Researcher: The target is a (2Fe-2S) ferredoxin domain-containing protein from Bradymonadales: MKPVDTSFCLAHLLVCVNERHGSSLPSCANKDAEAIYQRLRDWIEAHGMLSRIWLTRTGCLGWCHVQGTTVAIYPQNIWYRALTLEDCDRLIAEHLEPLLR

The starting antibody Fv, numbered sequentially along each chain, is: VH: EVQLQESGPSLVKPSQTLSLTCSVTGDSITNNYWSWIRKFPGNKLEYMGYIGVVGFTYYHPSLKSRISITRDTSKNQYYLQLNSVTTEDTATYYCASYSGKVWGAGTTVTVSS VL: DIVLTQSPATLSVTPGDSVSLSCRASQSVYSALHWYQQKSHESPRLLIKYANKLVSGIPSRFSGSGSGTDFTLSINSVETEDFGMYFCQQTLKLPYTFGGGTKLEIK

Predicted starting complex, target first:
């Protein structure tokens, strides 16, 4: 196995996009999860930060919620549940824009 | 309560630089994202770009070679500069908060010889 | 760029009528679609954000619906102050774009 140098990464955003559930129980399906991913990617790309702010679609992160998705930010270890598309603009302003210097 | 007001020339000659000022009252310019939007004759709206909380900018790709959005935090103002204008830049120019909740009154700029 | 197509271009109604204005996106914008009103000699006024969220201070006769590519602004019982232009805007993907507008006019 070969190590990866992560010192170039200012933040890694993990976005739960677990929109499909085969369970008969209430699901954590979230209509906005893919929209949140796309909004974040668009912002990162438009500001030239694709190499410094990493973005990954994930399965369930353990905090599924019917009102919104789970987003985690590393190495900062910042977690949100029930994040909506409108909340995404607040996340950008609070956590991503300061990384632009 | 936040208020925005555009100022600048109403007539600019082709090939010159259009310069507009947005004066912001009721909030610090460093507490929000601020946009420039223009409306062409015929009711077509174009989102030109914005300046963010830390001063980072976004520009519409079709304008990127000739647009600049800047700010002066001591005056609580942000600015639009559009180089090498043509008659196609004739429009009403608005400053607005990023969310679109607050808009200036607009200023009409004609590009003509 | 994401193209927003509004229809009809002009809608002539009598005060008291209920109307629906359409906005269609060239690709999915999910719920990142907003509605503005612009009356003559005024700046745009935000009515609806994120497809269906009524902005504070906007009359409840305005409502929004839809997601993805098809969106509707509804006005129940049009009042005389409602005549003017209506624009949709998407904010999913930069550059943000507006529709061409619908003119709501008195019959």
């Amino acid at each position: 196995m070969k190590p990866v140098d992560t010192s170039f990464c200012l933040a890694h955003l993990l976005v739960c996009v677990n929109e499909r559930h085969g369970s008969s129980l209430p699901s954590c399906a979230n209509k906005d999860a893919e929209a949140i991913y796309q909004r974040l990617r668009d912002w990162i790309e438009a500001h030239g930060m694709l190499s410094r702010i990493w973005l990954t679609r994930t399965g369930c992160l353990g905090w599924c919620h019917v009102q919104g998705t789970t987003v985690a930010i590393y190495p900062q270890n910042i977690w949100y549940r029930a994040l909506t598309l409108e909340d995404c603009d607040r996340l950008i302003a609070e956590h991503l824009e300061p990384l632009l210097r | 309560e936040v208020q925005l007001q555009e100022s600048g020339p109403s007539l600019v000659k082709p090939s010159q630089t259009l310069s507009l000022t947005c004066s912001v009252t009721g909030d610090s310019i460093t507490n929000n994202y601020w946009s420039w939007i223009r409306k062409f004759p015929g009711n077509k709206l174009e989102y030109m770009g914005y300046i963010g909380v830390v001063g980072f900018t976004y520009y519409h790709p079709s304008l990127k070679s000739r647009i600049s959005i800047t700010r002066d935090t001591s005056k609580n103002q942000y600015y639009l500069q559009l180089n090498s204008v043509t008659t196609e830049d004739t429009a009403t120019y608005y400053c607005a908060s990023y969310s679109g909740k607050v808009w200036g009154a607009g200023t009409t700029v004609t590009v003509s010889s | 760029d994401i193209v927003l197509t509004q229809s009809p271009a002009t809608l002539s109604v009598t005060p008291g009528d209920s109307v629906s204005l359409s906005c269609r996106a060239s690709q999915s914008v999910y719920s990142a679609l907003h509605w503005y009103q612009q009356k003559s000699h005024e700046s745009p006024r935000l009515l609806i954000k994120y497809a269906n969220k009524l902005v504070s201070g906007i009359p409840s006769r305005f409502s929004g619906s839809g997601s993805g590519t098809d969106f509707t602004l509804s006005i129940n019982s049009v009042e005389t102050e409602d005549f003017g232009m209506y624009f949709c805007q998407q904010t999913l993907k930069l550059p943000y774009t507006f529709g061409g507008g619908t003119k709501l006019e008195i019959k």

Modeller: Every structure and outcome here reflects how a prediction sees the interface, and none is a laboratory measurement.

Researcher: How would binding shift with heavy Y to E at position 33 and Y to F at position 50?

Modeller: It would likely weaken sharply, with no reliable pose. Heavy Y33 rests against target A93 and E97, and heavy Y50 hydrogen-bonds to target H47. Glutamate may repel E97, while phenylalanine lacks the bonding hydroxyl; either could be responsible.

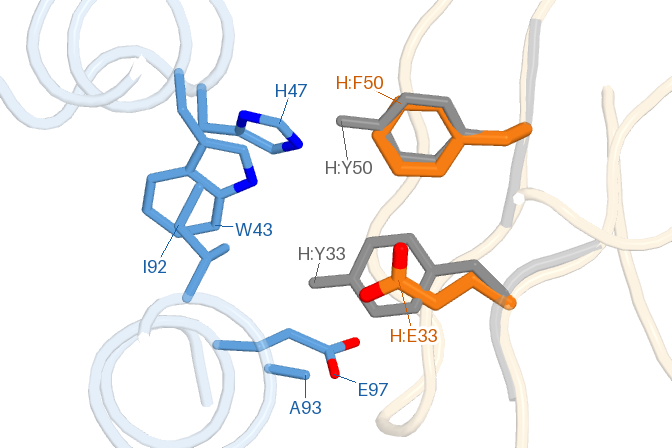
Heavy Y33E and Y50F overlaid on the baseline pose near target H47, A93 and E97, with old side chains gray, new ones orange and target residues blue. Only one of the repeated predictions is pictured each time, with dashes for its possible hydrogen bonds; the description keeps to bonds found in a majority of the models.

Researcher: Can heavy V to Y at position 53, with V to R at position 54, out-bind the baseline?

Modeller: No, the prediction is a tie. Both CDR-H2 positions keep their backbone hydrogen bonds to target E97, which may explain the tolerance. The tyrosine meets target A93, and the arginine bonds to A93's backbone and touches P98, without net benefit. The baseline stays.

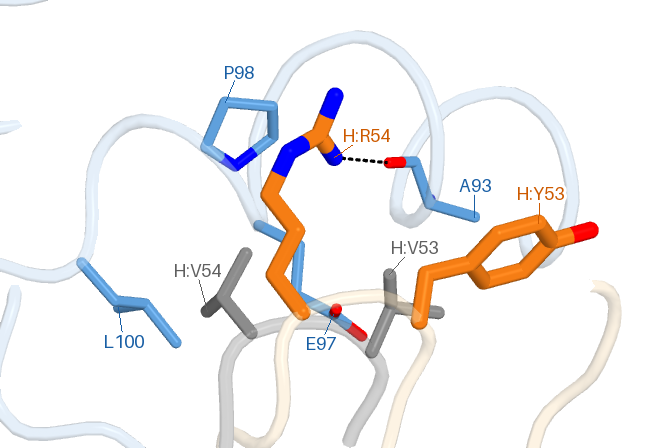
Heavy V53Y and V54R beside target A93, E97 and P98.

Researcher: Would heavy Y to I at position 50 and F to Y at position 56 raise or lower binding?

Modeller: Lower it greatly, most likely; no dependable pose emerges. Both original rings lie against target H47, and heavy F56 also meets target L100. Isoleucine cannot hydrogen-bond to the histidine, and the new hydroxyl may suit the leucine poorly.

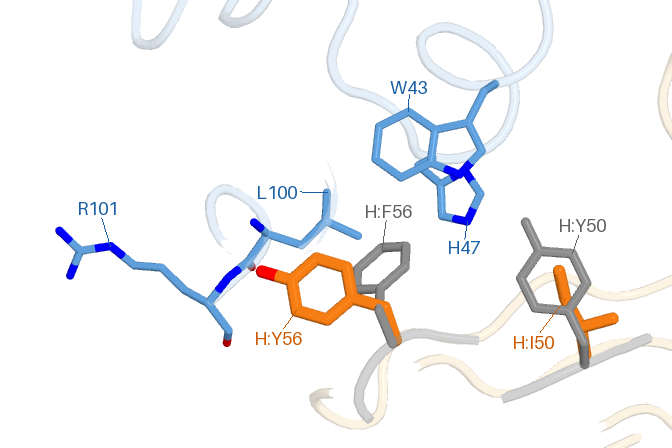
Heavy F56Y and Y50I overlaid on the baseline pose near target H47 and L100.

Researcher: Claim: heavy Y to F at position 98 makes a better binder. Agree or disagree?

Modeller: Disagree; it is predicted to be about equal. This CDR-H3 residue trades its hydrogen bond to target R39 for packing on target D89, and light Y50 loses its bond to D89. Those bonds seem dispensable, but the baseline stays.

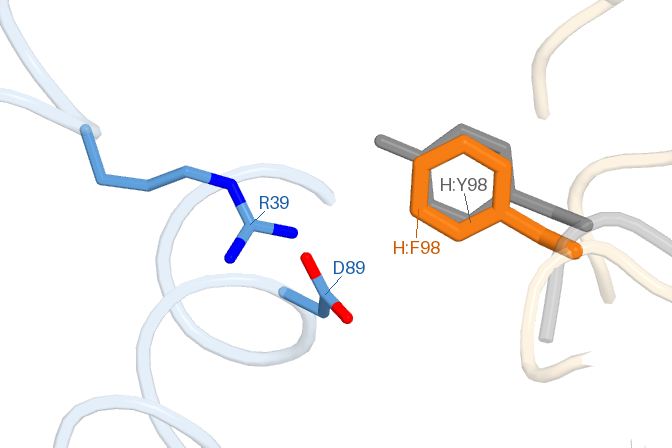
Heavy Y98F with target R39 and D89.

Researcher: What happens with heavy F to L at position 56 and light A to M at position 32?

Modeller: Binding would probably weaken severely, and the pose becomes uncertain. Leucine may cover target H47 and L100 less well than the ring. Light A32 only grazes target L85, yet methionine could still be too long there.

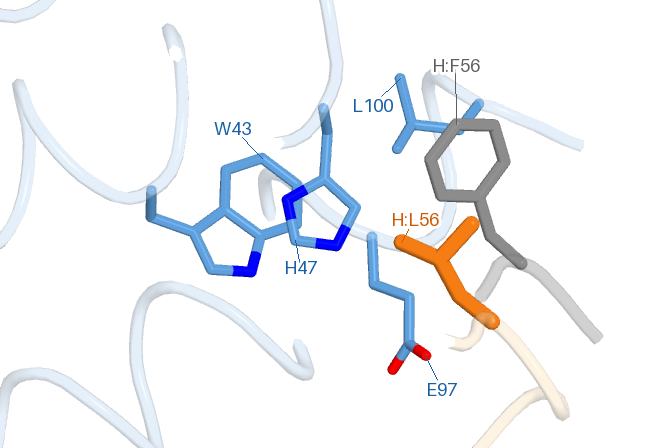
Heavy F56L near target H47 and L100.

Researcher: Can heavy V to I at position 53 and G to L at position 55 beat the baseline?

Modeller: No, the variant is predicted to fall far short, without a credible pose. Heavy V53 bonds to target E97 through its backbone, and heavy G55 brushes E97. Since position 53 has accepted tyrosine, I suspect the glycine, which allows turns that leucine strains.

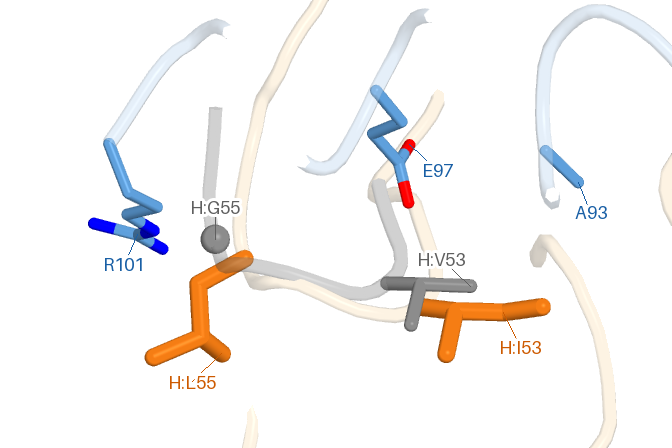
Heavy V53I and G55L near target A93 and E97.

Researcher: Would light Y to S at position 30 and L to S at position 92 raise or lower binding?

Modeller: Lower it a lot, most likely, leaving no trustworthy pose. Light Y30 covers target E34 and A35, and light L92 also leans on A35. Small, polar serines would probably leave that patch of helix uncovered.

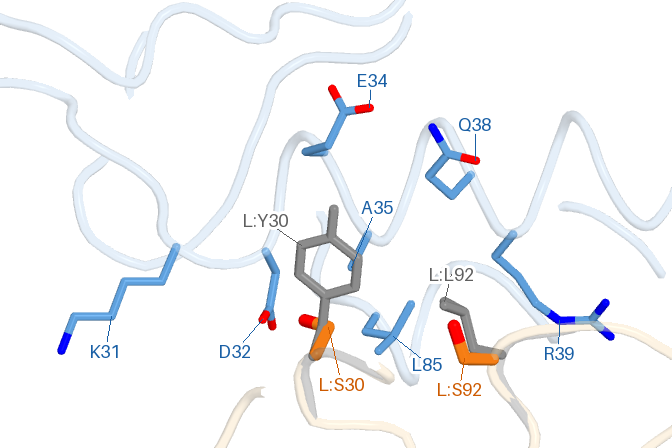
Light Y30S and L92S overlaid on the baseline pose near target E34 and A35.

Researcher: Claim: heavy Y to N at position 98, with light L to Y at position 94, binds better. Agree?

Modeller: Agree, it is predicted to, and it becomes the baseline. Light Y94 keeps the leucine's backbone bond to target D42, adds packing on target R39, W43 and A46, and hydrogen-bonds to R39. Heavy N98 gives up its R39 bond and only skims target D89. Heavy F56's contact with target H47 and light Y50's bond to D89 also go. The new ring plausibly drives the gain, though neither change appears alone.

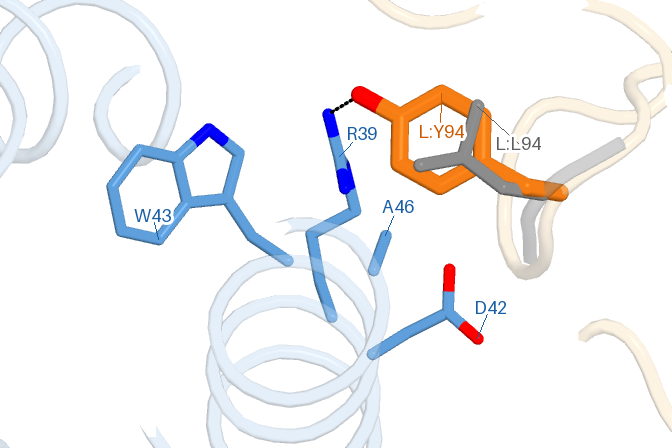
Light L94Y among target R39, D42, W43 and A46.

Researcher: How would binding shift with heavy Y to K at position 50 and light Y to W at position 50?

Modeller: It would likely weaken drastically, with no settled pose. Lysine may not reproduce heavy Y50's bond to target H47, and tryptophan may be too bulky where light Y50 meets target L85 and E86.

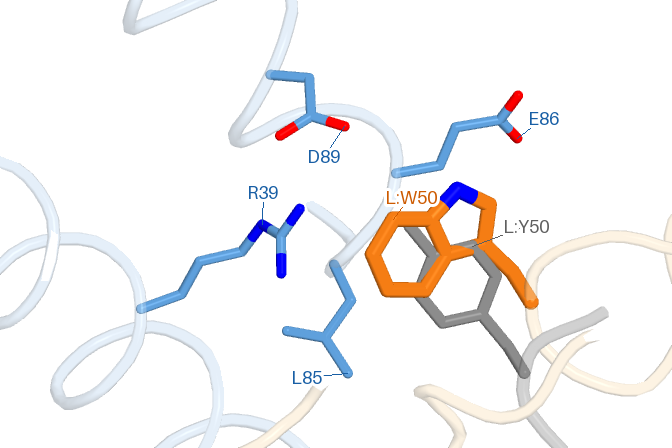
Light Y50W near target L85 and E86.

Researcher: Can heavy V to D at position 54 and light T to Y at position 91 out-bind the baseline?

Modeller: No, predicted binding falls far short and the placement is unreliable. Heavy V54 sits against target E97, which could repel aspartate while tolerating the earlier arginine. Light T91 scarcely reaches target R39, and a ring might crowd that region.

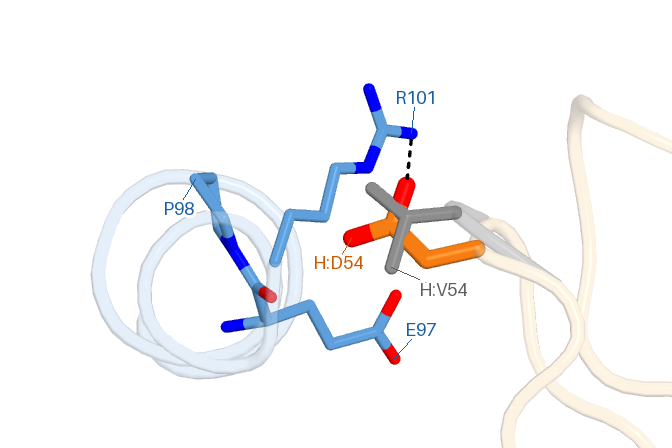
Heavy V54D near target E97 and P98.

Researcher: Would light S to Y at position 31 and K to L at position 93 raise or lower binding?

Modeller: Lower it steeply, most likely, with no convincing pose. Light S31 hydrogen-bonds to target D32, and light K93 lies against target D42. The changes put bulk at one aspartate and remove positive charge near the other; either might hurt.

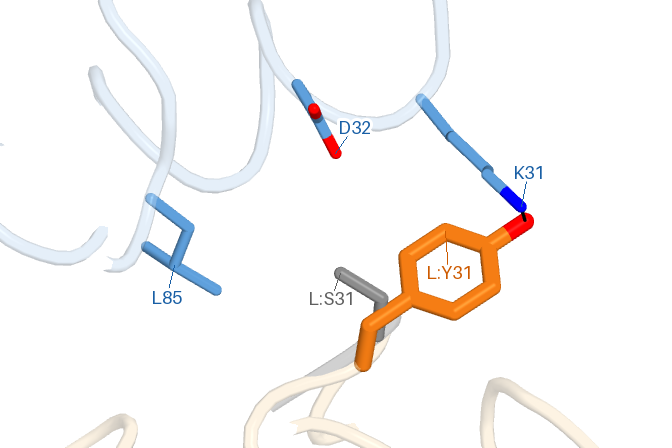
Light S31Y near target K31 and D32.

Researcher: Claim: light Y to P at position 30, with L to Y at position 92, improves binding. Agree?

Modeller: Disagree; it is expected to bind far worse, and its pose is unresolved. Proline removes the aromatic cover over target E34 and A35 and may distort CDR-L1. Tyrosine may not fit where light L92 meets A35.

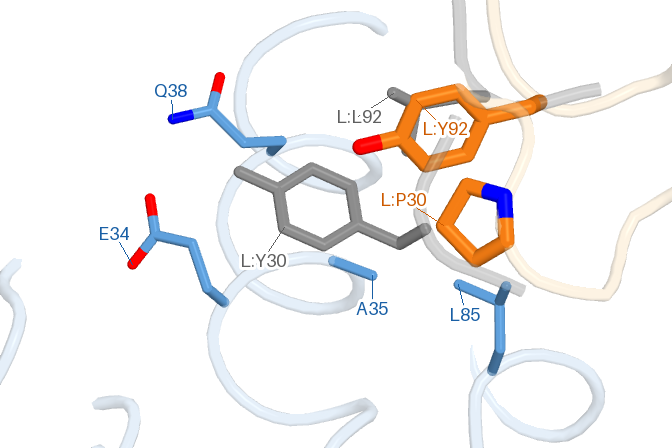
Light L92Y and Y30P near target E34 and A35.

Researcher: What about light S to P at position 31 and Y to I at position 50?

Modeller: Binding would probably weaken greatly, with no firm pose. Proline cannot supply the serine's hydrogen bond to target D32, and branched isoleucine may fit target L85 and E86 less well than a flat ring.

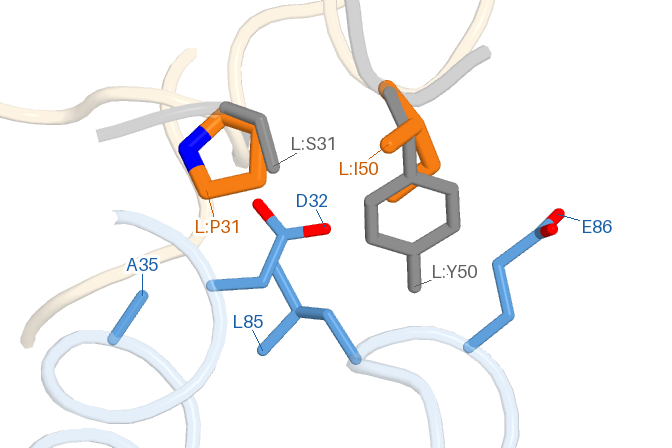
Light S31P and Y50I near target D32, L85 and E86.

Researcher: Can light Y to D at position 50, alone, out-bind the baseline?

Modeller: No, it is predicted to fall far short, with no reliable placement. Aspartate likely sacrifices packing on target L85 and brings negative charge beside target E86.

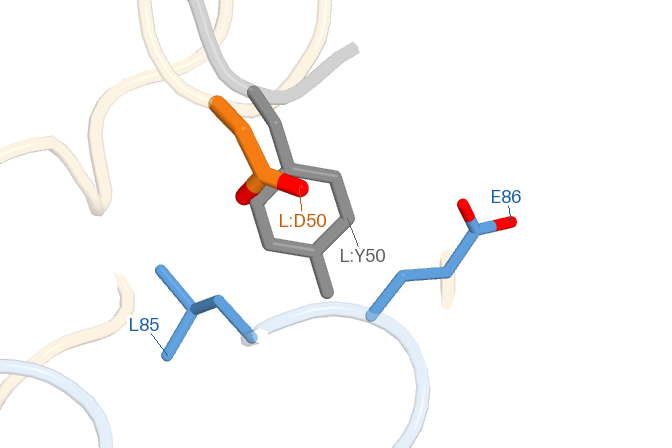
Light Y50D beside target L85 and E86.

Researcher: Would heavy T to N at position 57 and light Y to F at position 50 raise or lower binding?

Modeller: Raise it, most likely, and this step gives the new baseline. Light F50 keeps the packing on target L85 and E86, and the discarded hydroxyl was no longer bonding to target D89. Heavy N57, like threonine, only grazes target H47. Light Y94 shifts its packing from target R39 to D42. These contacts don't clearly explain the gain.

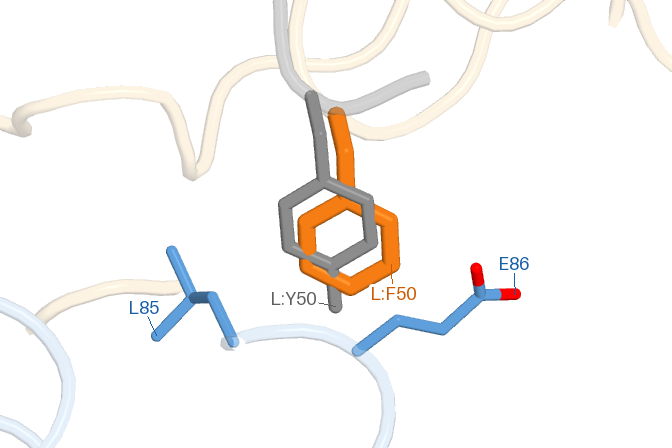
Light Y50F against target L85 and E86.

Researcher: Claim: light F to W at position 50 makes a better binder. Agree?

Modeller: Disagree; predicted binding is far worse. Tryptophan still packs on target L85 and E86, but light K49 loses its packing and salt bridge with E86, and heavy F56 leaves target R101. The larger ring seems to disturb the surrounding fit.

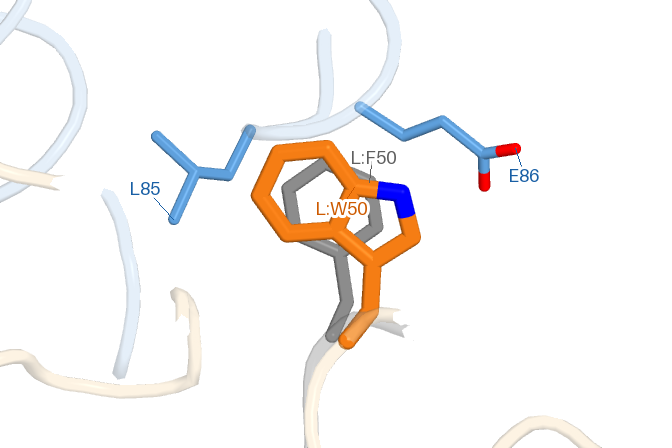
Light F50W against target L85 and E86.

Researcher: How would binding shift with heavy Y to W at position 33?

Modeller: It would probably strengthen, so the change is kept. Tyrosine packs on target A93 and E97 and hydrogen-bonds to E97. Tryptophan retains the bond and the A93 contact while reaching target W43, D89 and I92, apparently filling a largely hydrophobic patch. Heavy N57 also gains a backbone bond to target H47, and light Y94's packing returns from D42 to R39.

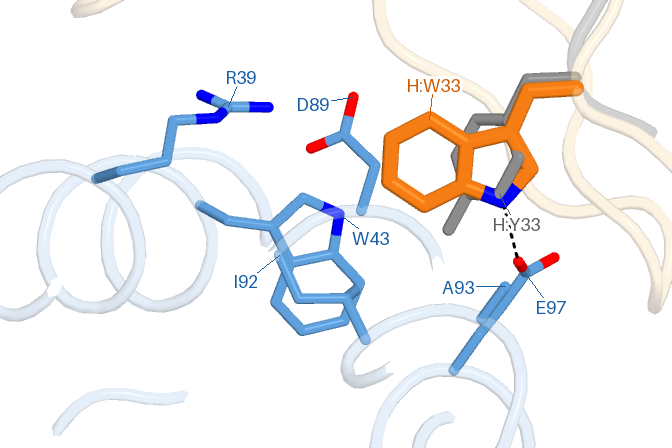
Heavy Y33W among target W43, D89, I92, A93 and E97.

Researcher: Which design is best overall?

Modeller: This one, carrying heavy W33, N57 and N98 with light F50 and Y94. It has a confident pose and is predicted to bind far better than the start: VH: EVQLQESGPSLVKPSQTLSLTCSVTGDSITNNWWSWIRKFPGNKLEYMGYIGVVGFNYYHPSLKSRISITRDTSKNQYYLQLNSVTTEDTATYYCASNSGKVWGAGTTVTVSS VL: DIVLTQSPATLSVTPGDSVSLSCRASQSVYSALHWYQQKSHESPRLLIKFANKLVSGIPSRFSGSGSGTDFTLSINSVETEDFGMYFCQQTLKYPYTFGGGTKLEIK

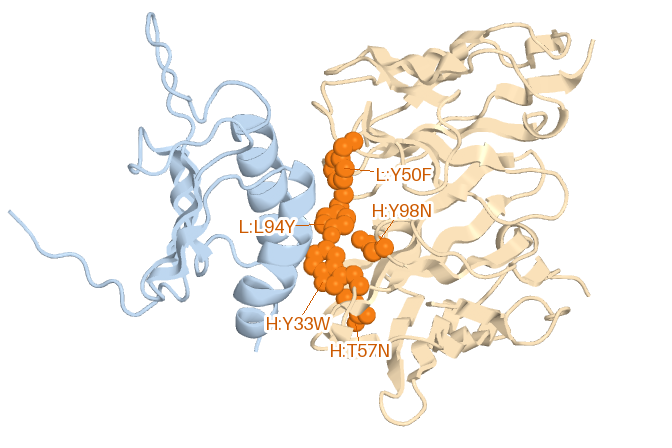
The final complex, target pale blue and binder pale orange, with side chains that differ from the start as orange spheres.

Researcher: What does this target want from a binder?

Modeller: The predictions favor aromatics fitted to its helices: tryptophan at heavy 33 against target W43, I92 and A93, tyrosine at light 94 against target R39, W43 and A46, and a single ring at light 50 over target L85 and E86. Polar anchors accompany them: heavy Y50 to target W43 and H47, the heavy 53 and 54 backbone to target E97, light K49 and K53 to target E86, light S31 to target D32, and light Y96 to target R39. Heavy 53, 54 and 98 allow some variety.

They disfavor aspartate or tryptophan at light 50. Less certainly, since those changes come in pairs, they discourage acids near target E97, prolines in CDR-L1, and replacing heavy Y50, G55 or F56, or light Y30, S31 or L92.